# Antibody variants against a DUF951 domain-containing protein

The target is a DUF951 domain-containing protein from Streptococcaceae.

Target sequence: MESYDLGNFVEMKKPHACKIKSTGKHANRFEITRLGADIKLRCSNCEHEIMMSRWEFERKMKKIL

Starting antibody Fv, numbered sequentially along each chain: VH: EVQLVQSGAEVKKPGSSVKVSCKASGGPVKSLSISWVRQAPGQGLEWMGVIYPTIELINYAQKFQGRVTITADESTSTAYMELSSLRSEDTAVYYCARRGRDLRTRRIEDYWGQGTLVTVSS VL: NFMLTQPHSVSESPGKTVTISCTRSSGSITDQYVQWYQQRPGSAPTTVIYDDNKRASGVPDRFSGSIDSSSNSASLTISGLKTEDEADYYCQSFDASIGDKVFGGGTKLTVL

Folding the sequences together gives this model.
């Protein structure tokens, strides 16, 4: 697993429900906004924040950007 | 420490375009995004758009879609905003704002440029 | 699409506490984070509060942000008011339905 830290952007394996205005594609790029027992991710397109365990994140993450 | 320096004031005719630059210098801050915000004389702040250079995401305010182009050159730490088909109501001070994270404190650091006055006169 | 409504002006004496409101017209204020900016006359804005209630670097702890879901509003509170706090203050949130950041109309704070 590549190392990651607060403020890194990540691409997730499954796209988020929101759509990017310019491309019409579902957004899948998130900023890491909390890095503790849980991890928080903020969608770069719609700014919605989701939370998951680090284990779940590492399973669902595609790559560090 | 961190400074955002914008290009100088411009006077433009209706129907033309303007391109404003915003160069970052100094400080150990990880840059996350660059936004453009304008303020017409005596008015409030109005968001124009944002670029996230590392993820190649650009988001334009709906009002400016089709007239605004935001770009960034990471090699020179410079962002650009170009507004086309200018009208008198586009007369405003144009600000860039860089959102970053201080590498030492890990806190969000927002820096604003000094502003660029663009006057559109017939 | 929503608007953020702020009082046009507020005033208070040095040493006192002032609260500036920011009311969201439709949808919930809790749907998206709220930021607060300070703009002194002739200067660029600076960020004082981000993500509802977090102070930006260098901002004194007498500045605080809060959310009230029952009134559908955010508030900026400045205690121990100083003359240097005299400025315009803007709240800002995000409208996910159109992908735009939305600013309130601004509040002029006068310190008498």
């Amino acid at each position: 697993m590549e190392s990651y830290d607060l403020g890194n952007f990540v691409e997730m394996k499954k796209p988020h429900a929101c759509k990017i205005k310019s491309t019409g594609k579902h957004a899948n790029r998130f900023e890491i906004t909390r890095l503790g027992a849980d991890i928080k991710l903020r969608c770069s397109n719609c700014e919605h924040e989701i939370m998951m365990s680090r284990w779940e994140f590492e399973r669902k993450m595609k790559k560090i950007l | 420490e961190v400074q955002l320096v914008q290009s100088g004031a411009e006077v433009k005719k209706p129907g033309s375009s303007v391109k404003v630059s915003c160069k970052a210098s100094g400080g150990p801050v990880k840059s996350l995004s660059i936004s453009w915000v304008r303020q017409a004389p005596g008015q409030g702040l109005e968001w124009m758009g944002v670029i996230y250079p590392t993820i190649e995401l650009i988001n334009y305010a709906q009002k400016f879609q089709g007239r605004v182009t935001i770009t960034a050159d990471e090699s020179t730490s410079t962002a650009y905003m170009e507004l086309s088909s200018l009208r008198s109501e586009d007369t405003a001070v144009y600000y860039c704002a860089r959102r970053g994270r201080d590498l030492r404190t890990r806190r969000i650091e927002d820096y604003w440029g000094q502003g660029t006055l663009v006057t559109v006169s017939s | 699409n929503f608007m953020l409504t702020q009082p046009h002006s507020v005033s208070e004496s040095p040493g006192k506490t002032v609260t500036i409101s920011c009311t969201r017209s439709s949808g919930s204020i809790t749907d998206q984070y709220v930021q607060w900016y300070q703009q002194r006359p002739g200067s660029a804005p600076t960020t004082v509060i981000y993500d509802d209630n977090k102070r930006a670097s260098g901002v004194p702890d007498r500045f605080s942000g809060s959310i009230d879901s029952s009134s559908n509003s955010a508030s900026l509170t400045i205690s121990g008011l100083k003359t240097e706090d005299e400025a315009d203050y803007y709240c800002q949130s995000f409208d996910a339905s159109i992908g735009d950041k939305v600013f309130g109309g601004g509040t002029k704070l006068t310190v008498l």

All structures and outcomes here come from computational prediction, and none has been confirmed by experiment.

## Trial 1

In CDR-H3, VH Arg106 forms a salt bridge with target Asp5 and rests against target Leu6. What follows from changing arginine 106 to isoleucine?

The replacement is predicted to impair binding, so the starting antibody remains the working design. The variant cannot be placed reliably on the target. Isoleucine lacks both the charge and the reach of arginine, but which loss matters is unclear.

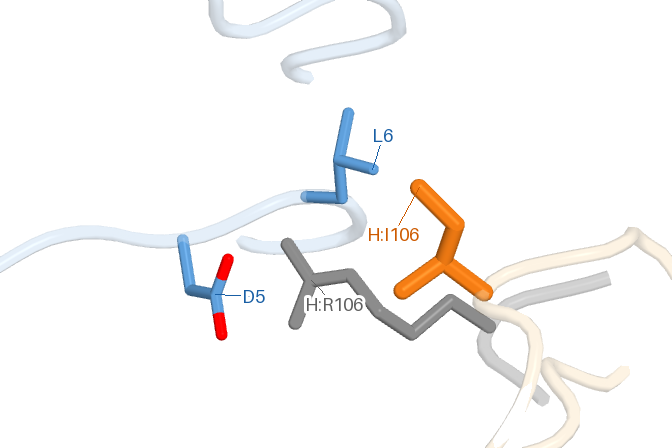
VH arginine 106 (gray) to isoleucine (orange), laid onto the earlier design's pose, with target Asp5 and Leu6 (blue). Each close-up shows one of several predicted models, with close polar atoms joined by dashes; the discussion ignores those that don't recur across predictions.

## Trial 2

VL Gln32, in CDR-L1, makes a hydrogen bond to the backbone of target Cys46. How does the design respond to changing glutamine 32 to lysine?

Binding is predicted to improve, and this variant becomes the working design. VL Lys32 lies against target Glu47, while VH Tyr52 gains contact with target Ser44. A long, positive side chain plausibly suits the acidic neighbor, although no salt bridge is modelled.

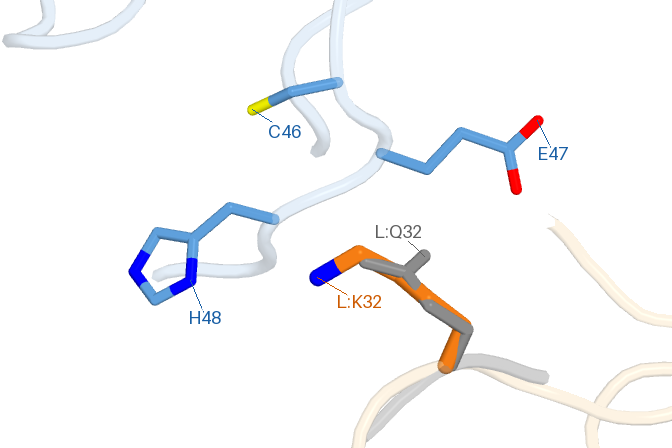
VL glutamine 32 to lysine, with target Cys46, Glu47 and His48.

## Trial 3

VL Ile98, in CDR-L3, uses its backbone to hydrogen-bond with target Lys21. What is the effect of changing isoleucine 98 to tyrosine?

It is predicted to impair binding severely, and the working design keeps isoleucine. No dependable pose emerges to explain the result. Tyrosine has the same backbone groups, so one possibility is that its larger ring disturbs how the loop presents them.

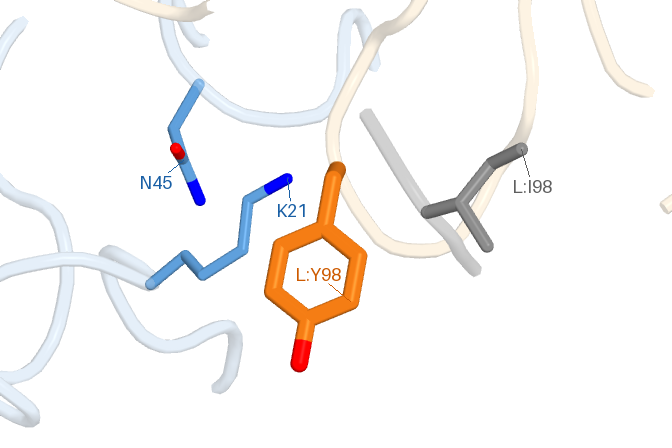
VL isoleucine 98 to tyrosine, laid onto the earlier design's pose, with target Lys21 and Asn45.

## Trial 4

VH Ile55, in CDR-H2, touches target Phe9 and Arg29. VL Tyr33, in CDR-L1, lies against target Arg42 and Glu49 and hydrogen-bonds to the latter. What happens on changing VH isoleucine 55 to tryptophan and VL tyrosine 33 to asparagine?

Together they are predicted to impair binding greatly, and neither is kept. The modelled complex is too uncertain to give new contacts. Tryptophan may crowd its site, or asparagine may fall short of target Glu49, but the two effects cannot be separated.

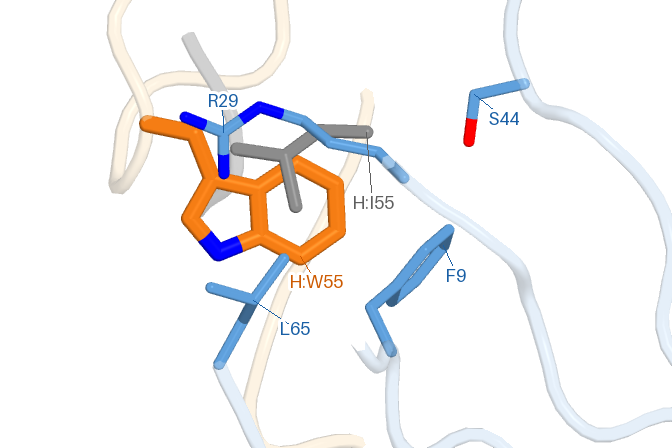
VH isoleucine 55 to tryptophan, with target Phe9, Arg29, Ser44 and Leu65.

## Trial 5

VL Tyr33 still contacts target Arg42 and hydrogen-bonds to target Glu49. What comes of changing tyrosine 33 to lysine?

This replacement is predicted to improve binding and enters the working design. VL Lys33 forms a salt bridge with target Glu49, though it also sits near the positive target Lys40, and VH Leu32 loses contact with target Glu31. The new charge pair probably outweighs those costs.

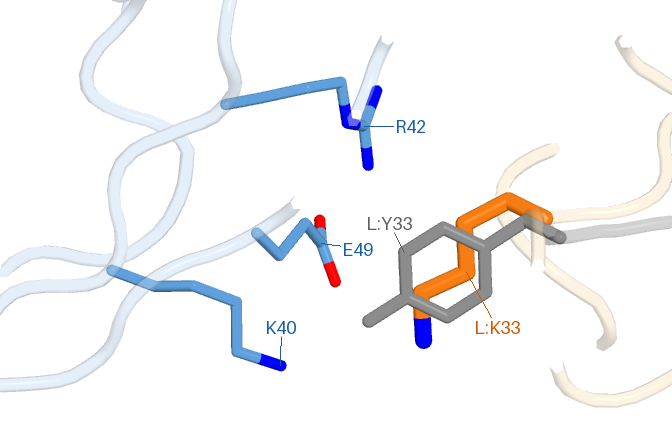
VL tyrosine 33 to lysine, with target Lys40, Arg42 and Glu49.

## Trial 6

In CDR-H2, VH Tyr52 meets target Phe9 and Ser44, and VH Leu57 meets target Ile20, Ser44 and Asn45. How does changing tyrosine 52 to threonine and leucine 57 to phenylalanine play out?

The pair is predicted to impair binding, leaving the working design as it was. VH Thr52 keeps only target Phe9, and VH Phe57 keeps target Ser44 and Asn45 but loses Ile20. VL Ser97 gains a backbone hydrogen bond to target Lys21. Less complete packing may explain the decline, though neither replacement can be singled out.

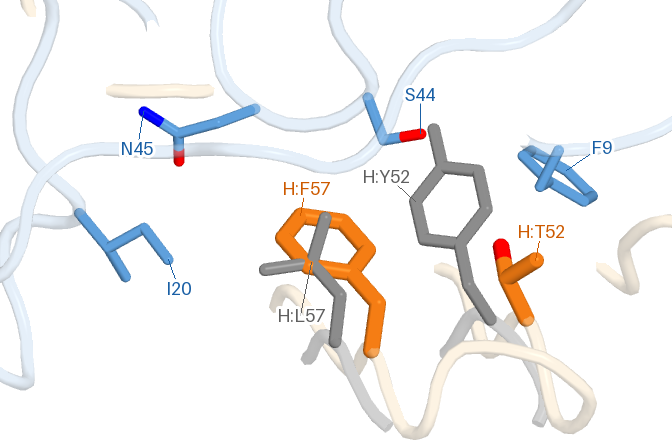
VH leucine 57 to phenylalanine and tyrosine 52 to threonine, with target Phe9, Ile20, Ser44 and Asn45.

## Trial 7

VH Arg101, in CDR-H3, hydrogen-bonds to the backbone of target Leu6. What does changing arginine 101 to leucine do?

Predicted binding is about the same, and the working design retains arginine. VH Leu101 nestles against target Leu6. Elsewhere, VH Tyr52 gains a hydrogen bond to target Arg42, while VL Asp51 loses its salbridge to that residue and lies near the like-charged target Glu49. The gains and losses seem to balance.

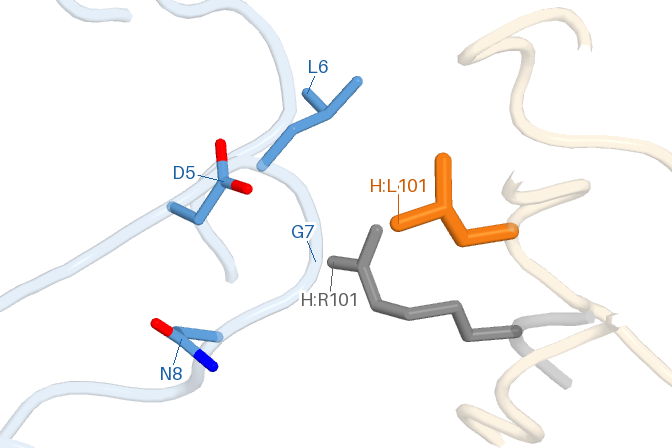
VH arginine 101 to leucine, with target Asp5, Leu6, Gly7 and Asn8.

## Trial 8

VH Ile55 sits against target Phe9 and Arg29, and VH Leu57 against target Ile20, Ser44 and Asn45. What results from changing isoleucine 55 to tyrosine along with leucine 57 to isoleucine?

The combination is predicted to impair binding sharply and is set aside. The antibody shifts on the target, with VH Tyr55 touching target Arg29 and Leu65 and VH Ile57 touching only Arg29. Extra bulk at 55 or branching closer to the backbone at 57 could each spoil the earlier fit.

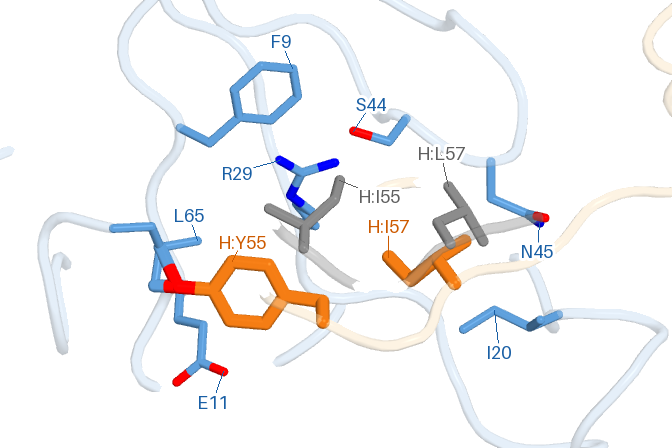
VH isoleucine 55 to tyrosine and leucine 57 to isoleucine, with target Phe9, Ile20, Arg29, Ser44, Asn45 and Leu65.

## Trial 9

VH Ile58, in CDR-H2, only grazes target Ser22, while VL Asp51, in CDR-L2, forms a salt bridge with target Arg42. How does the design fare on changing VH isoleucine 58 to leucine and VL aspartate 51 to arginine?

These replacements are predicted to impair binding and are not carried forward. VH Leu58 has no consistent target contact. VL Arg51 pairs with target Glu49 but lies close to target Lys40 and Arg42. Repulsion from those positive residues is a plausible cause, although a contribution from VH Leu58 cannot be excluded.

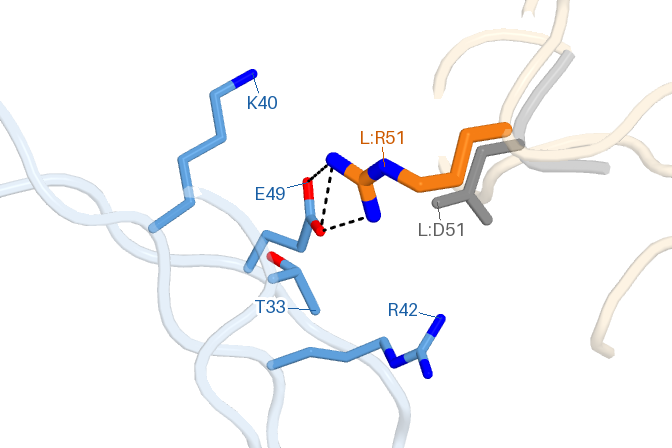
VL aspartate 51 to arginine, with target Thr33, Lys40, Arg42 and Glu49.

## Trial 10

Neither VH Asp110, in CDR-H3, nor VL Gly99, in CDR-L3, makes lasting contact with the target. What follows from changing VH aspartate 110 to leucine and VL glycine 99 to leucine?

Binding is predicted to improve, and both leucines join the working design. VL Leu99 fits against target Lys21, Asn45 and Cys46, whereas VH Leu110 still has no regular target partner. VH Arg99 is no longer close to the like-charged target Arg42, and VH Arg106 loses its salt bridge with target Asp5. The added packing may help, as may reduced repulsion, but the credit belongs to the pair.

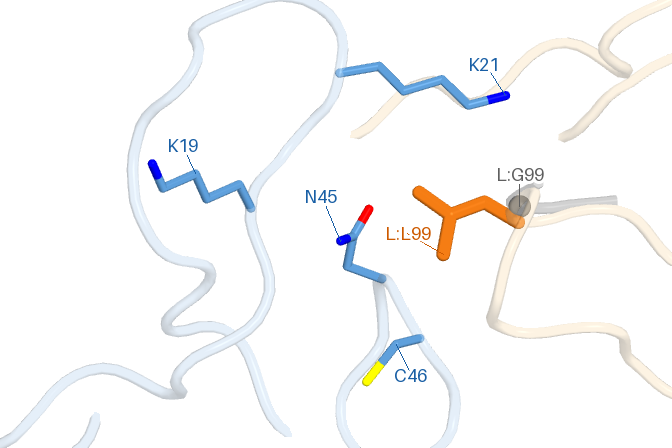
VL glycine 99 to leucine, with target Lys19, Lys21, Asn45 and Cys46.

## Trial 11

VH Asn59, in CDR-H2, hydrogen-bonds to target Asn45, and VL Ala96, in CDR-L3, brushes target Cys46. What is the effect of changing VH asparagine 59 to glycine and VL alanine 96 to arginine?

The two are predicted to impair binding heavily, so the working design stands. The variant has no trustworthy pose from which to read contacts. Glycine removes a hydrogen-bonding side chain and arginine adds bulk and charge, and either could be responsible.

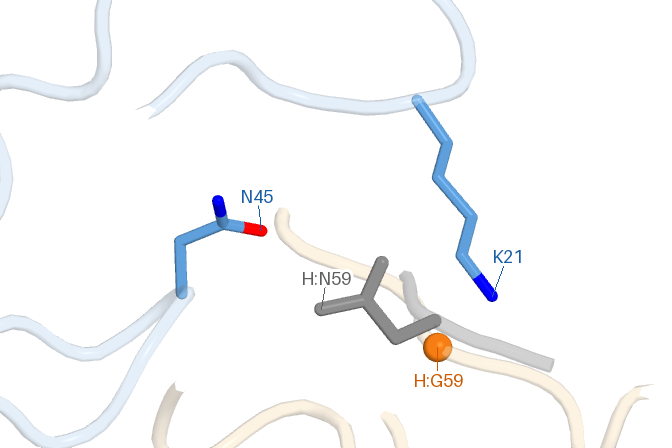
VH asparagine 59 to glycine, laid onto the earlier design's pose, with target Lys21 and Asn45.

## Trial 12

VL Lys33 pairs with target Glu49 while lying near target Lys40. In the current working design, what happens on changing lysine 33 to tyrosine?

Returning to tyrosine is predicted to impair binding, and lysine stays. VL Tyr33 again touches target Arg42 and Glu49, hydrogen-bonding to the latter, and VH Arg106 recovers its salt bridge with target Asp5. Lysine is thus favored over tyrosine in two backgrounds, which suggests that target Glu49 is better served by a charged partner.

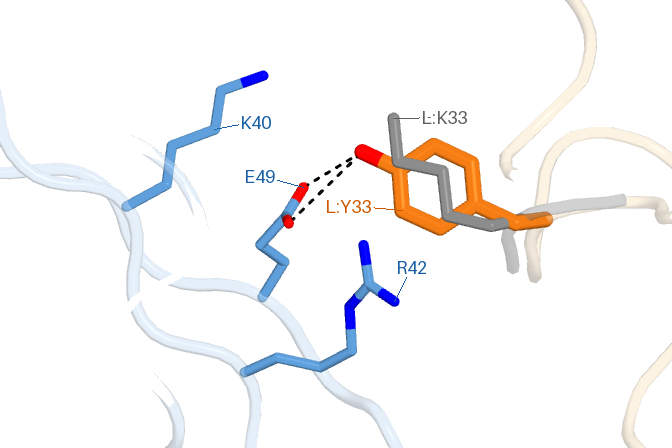
VL lysine 33 to tyrosine, with target Lys40, Arg42 and Glu49.

## Trial 13

VL Asp100, in CDR-L3, makes only glancing contact with target Lys21 in the working design. What comes of changing aspartate 100 to glutamate?

Little changes in predicted binding, and aspartate is retained. VL Glu100 finds no stable partner on the target. VH Thr54 gains contact with target Phe9 and Leu65, the VH Ile55 backbone hydrogen-bonds to target Arg29, and VH Tyr52 loses target Ser44. Keeping the same charge at a marginal contact probably explains the tolerance.

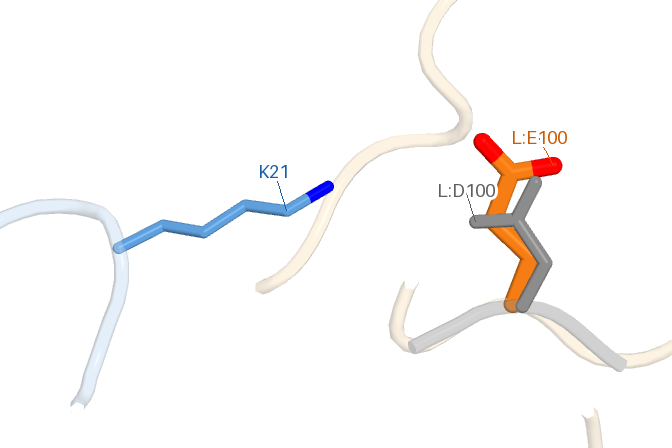
VL aspartate 100 to glutamate, with target Lys21.

## Trial 14

VH Ile55 contacts target Phe9 and Arg29, and VH Asn59 hydrogen-bonds to target Asn45. How does changing isoleucine 55 to tyrosine and asparagine 59 to serine turn out?

This pairing is predicted to impair binding greatly and is dropped. VH Tyr55 touches target Arg29 but not Phe9, and VH Ser59 holds no persistent contact. VL Ile98 and Leu99 lose their interactions with target Lys21, and VH Arg99 again nears target Arg42. Every variant with an aromatic residue at VH 55 has fared much worse, hinting at a size limit, but each also carries a second replacement.

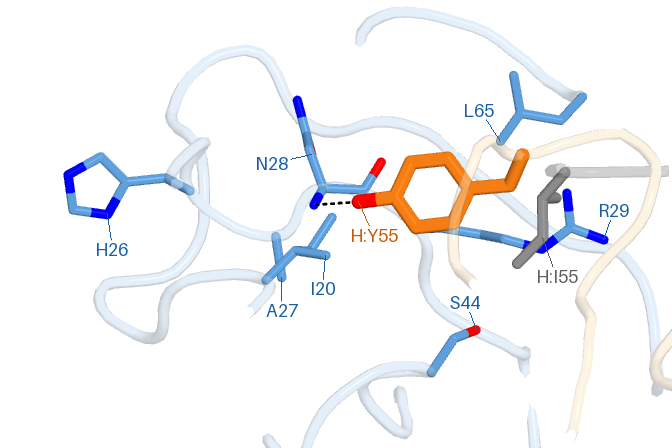
VH isoleucine 55 to tyrosine, with target Ile20, His26, Ala27, Asn28, Arg29, Ser44 and Leu65.

## Trial 15

VL Asp51 forms a salt bridge with target Arg42. What does changing aspartate 51 to tryptophan do?

Binding is predicted to stay roughly level, and the working design keeps aspartate. VL Trp51 lies against target Thr33 and Arg42. Aromatic rings can interact favorably with arginine, so this packing may make up for the salt bridge without the repulsion suspected in trial 9.

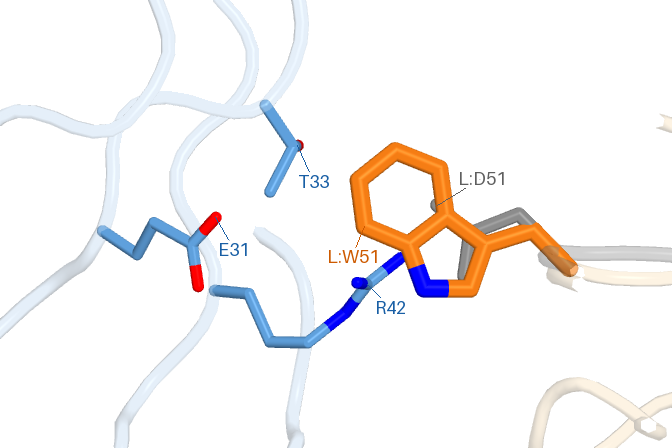
VL aspartate 51 to tryptophan, with target Glu31, Thr33 and Arg42.

## Trial 16

VL Phe94, in CDR-L3, rests on target Cys46 and Glu47. What results from changing phenylalanine 94 to leucine?

The replacement leaves predicted binding essentially unchanged and is not adopted. VL Leu94 covers the same two residues, while VH Thr54 gains contact with target Phe9 and VH Tyr52 loses target Ser44. A hydrophobic side chain appears sufficient here, with or without a ring.

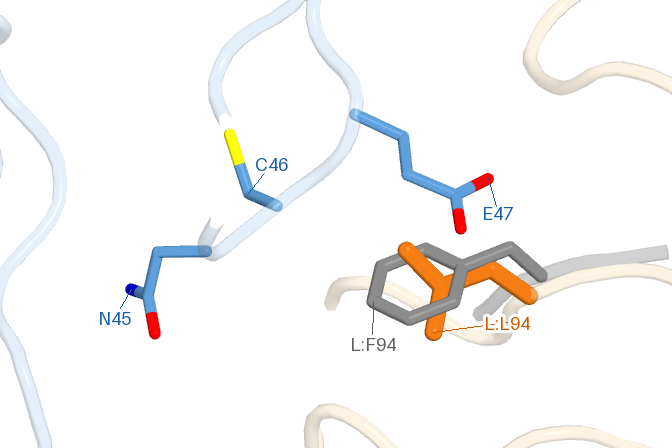
VL phenylalanine 94 to leucine, with target Asn45, Cys46 and Glu47.

## Trial 17

VH Ile55 leans on target Phe9 and Arg29. How does the design respond to changing isoleucine 55 to leucine?

No clear difference in binding is predicted, so isoleucine remains. VH Leu55 keeps both contacts and adds a backbone hydrogen bond to target Arg29. VH Thr54 reaches target Leu65, while VH Tyr52 loses target Ser44 and VH Leu57 loses target Asn45. The site seems to accept either of these similarly sized aliphatic residues.

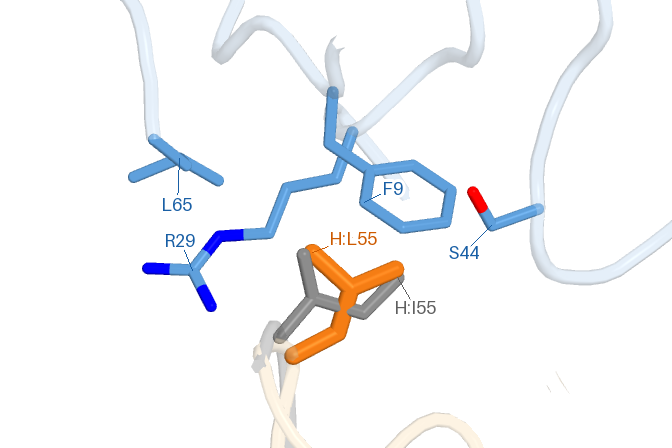
VH isoleucine 55 to leucine, with target Phe9, Arg29, Ser44 and Leu65.

## The resulting design

The best design overall is the working design from trial 10. It carries VL glutamine 32 to lysine, VL tyrosine 33 to lysine, VL glycine 99 to leucine and VH aspartate 110 to leucine. Together these are predicted to improve binding greatly over the start, and the interface is modelled with confidence.

Its sequence: VH: EVQLVQSGAEVKKPGSSVKVSCKASGGPVKSLSISWVRQAPGQGLEWMGVIYPTIELINYAQKFQGRVTITADESTSTAYMELSSLRSEDTAVYYCARRGRDLRTRRIELYWGQGTLVTVSS VL: NFMLTQPHSVSESPGKTVTISCTRSSGSITDKKVQWYQQRPGSAPTTVIYDDNKRASGVPDRFSGSIDSSSNSASLTISGLKTEDEADYYCQSFDASILDKVFGGGTKLTVL

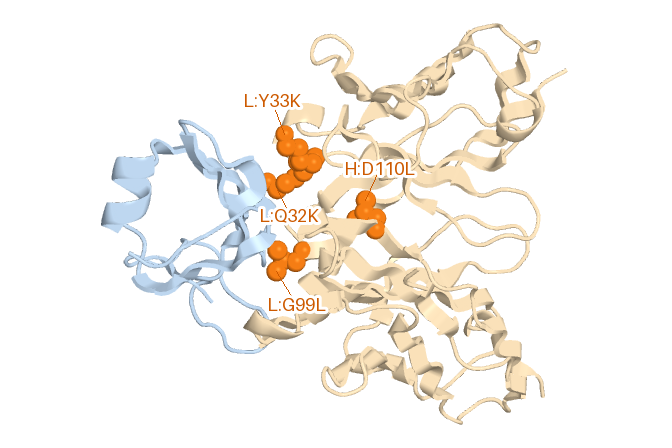
The whole final complex, with the target pale blue, the binder pale orange and the side chains that differ from the start as orange spheres.

## What this target wants from a binder

The predictions favor lysines at VL 32 and 33, facing target Glu47 and Glu49, and each is supported by a single replacement. They also favor leucine at VL 99, against target Lys21, Asn45 and Cys46, though only tested alongside VH Leu110. Target Arg42 accepts either aspartate or tryptophan at VL 51, and phenylalanine or leucine serves at VL 94.

On VH, the favored interface covers target Phe9 with VH Leu32, Tyr52 and a medium-sized aliphatic residue at 55. VH Leu57 spans target Ile20, Ser44 and Asn45, and VH Asn59 supplies a hydrogen bond to target Asn45. VH Arg99 pairs with target Glu31, while arginine or leucine at VH 101 can meet target Leu6. The backbones of VH Tyr60 and VL Ile98 hold target Lys21.

The predictions disfavor tyrosine at VL 98 and isoleucine at VH 106. Less certainly, because the evidence comes from paired replacements, they also disfavor aromatic residues at VH 55, the tested alternatives at VH 52, 57 and 59, asparagine at VL 33, and arginine at VL 51 or 96. Added positive charge appears to suit this target beside its glutamates, provided it does not also crowd target Arg42.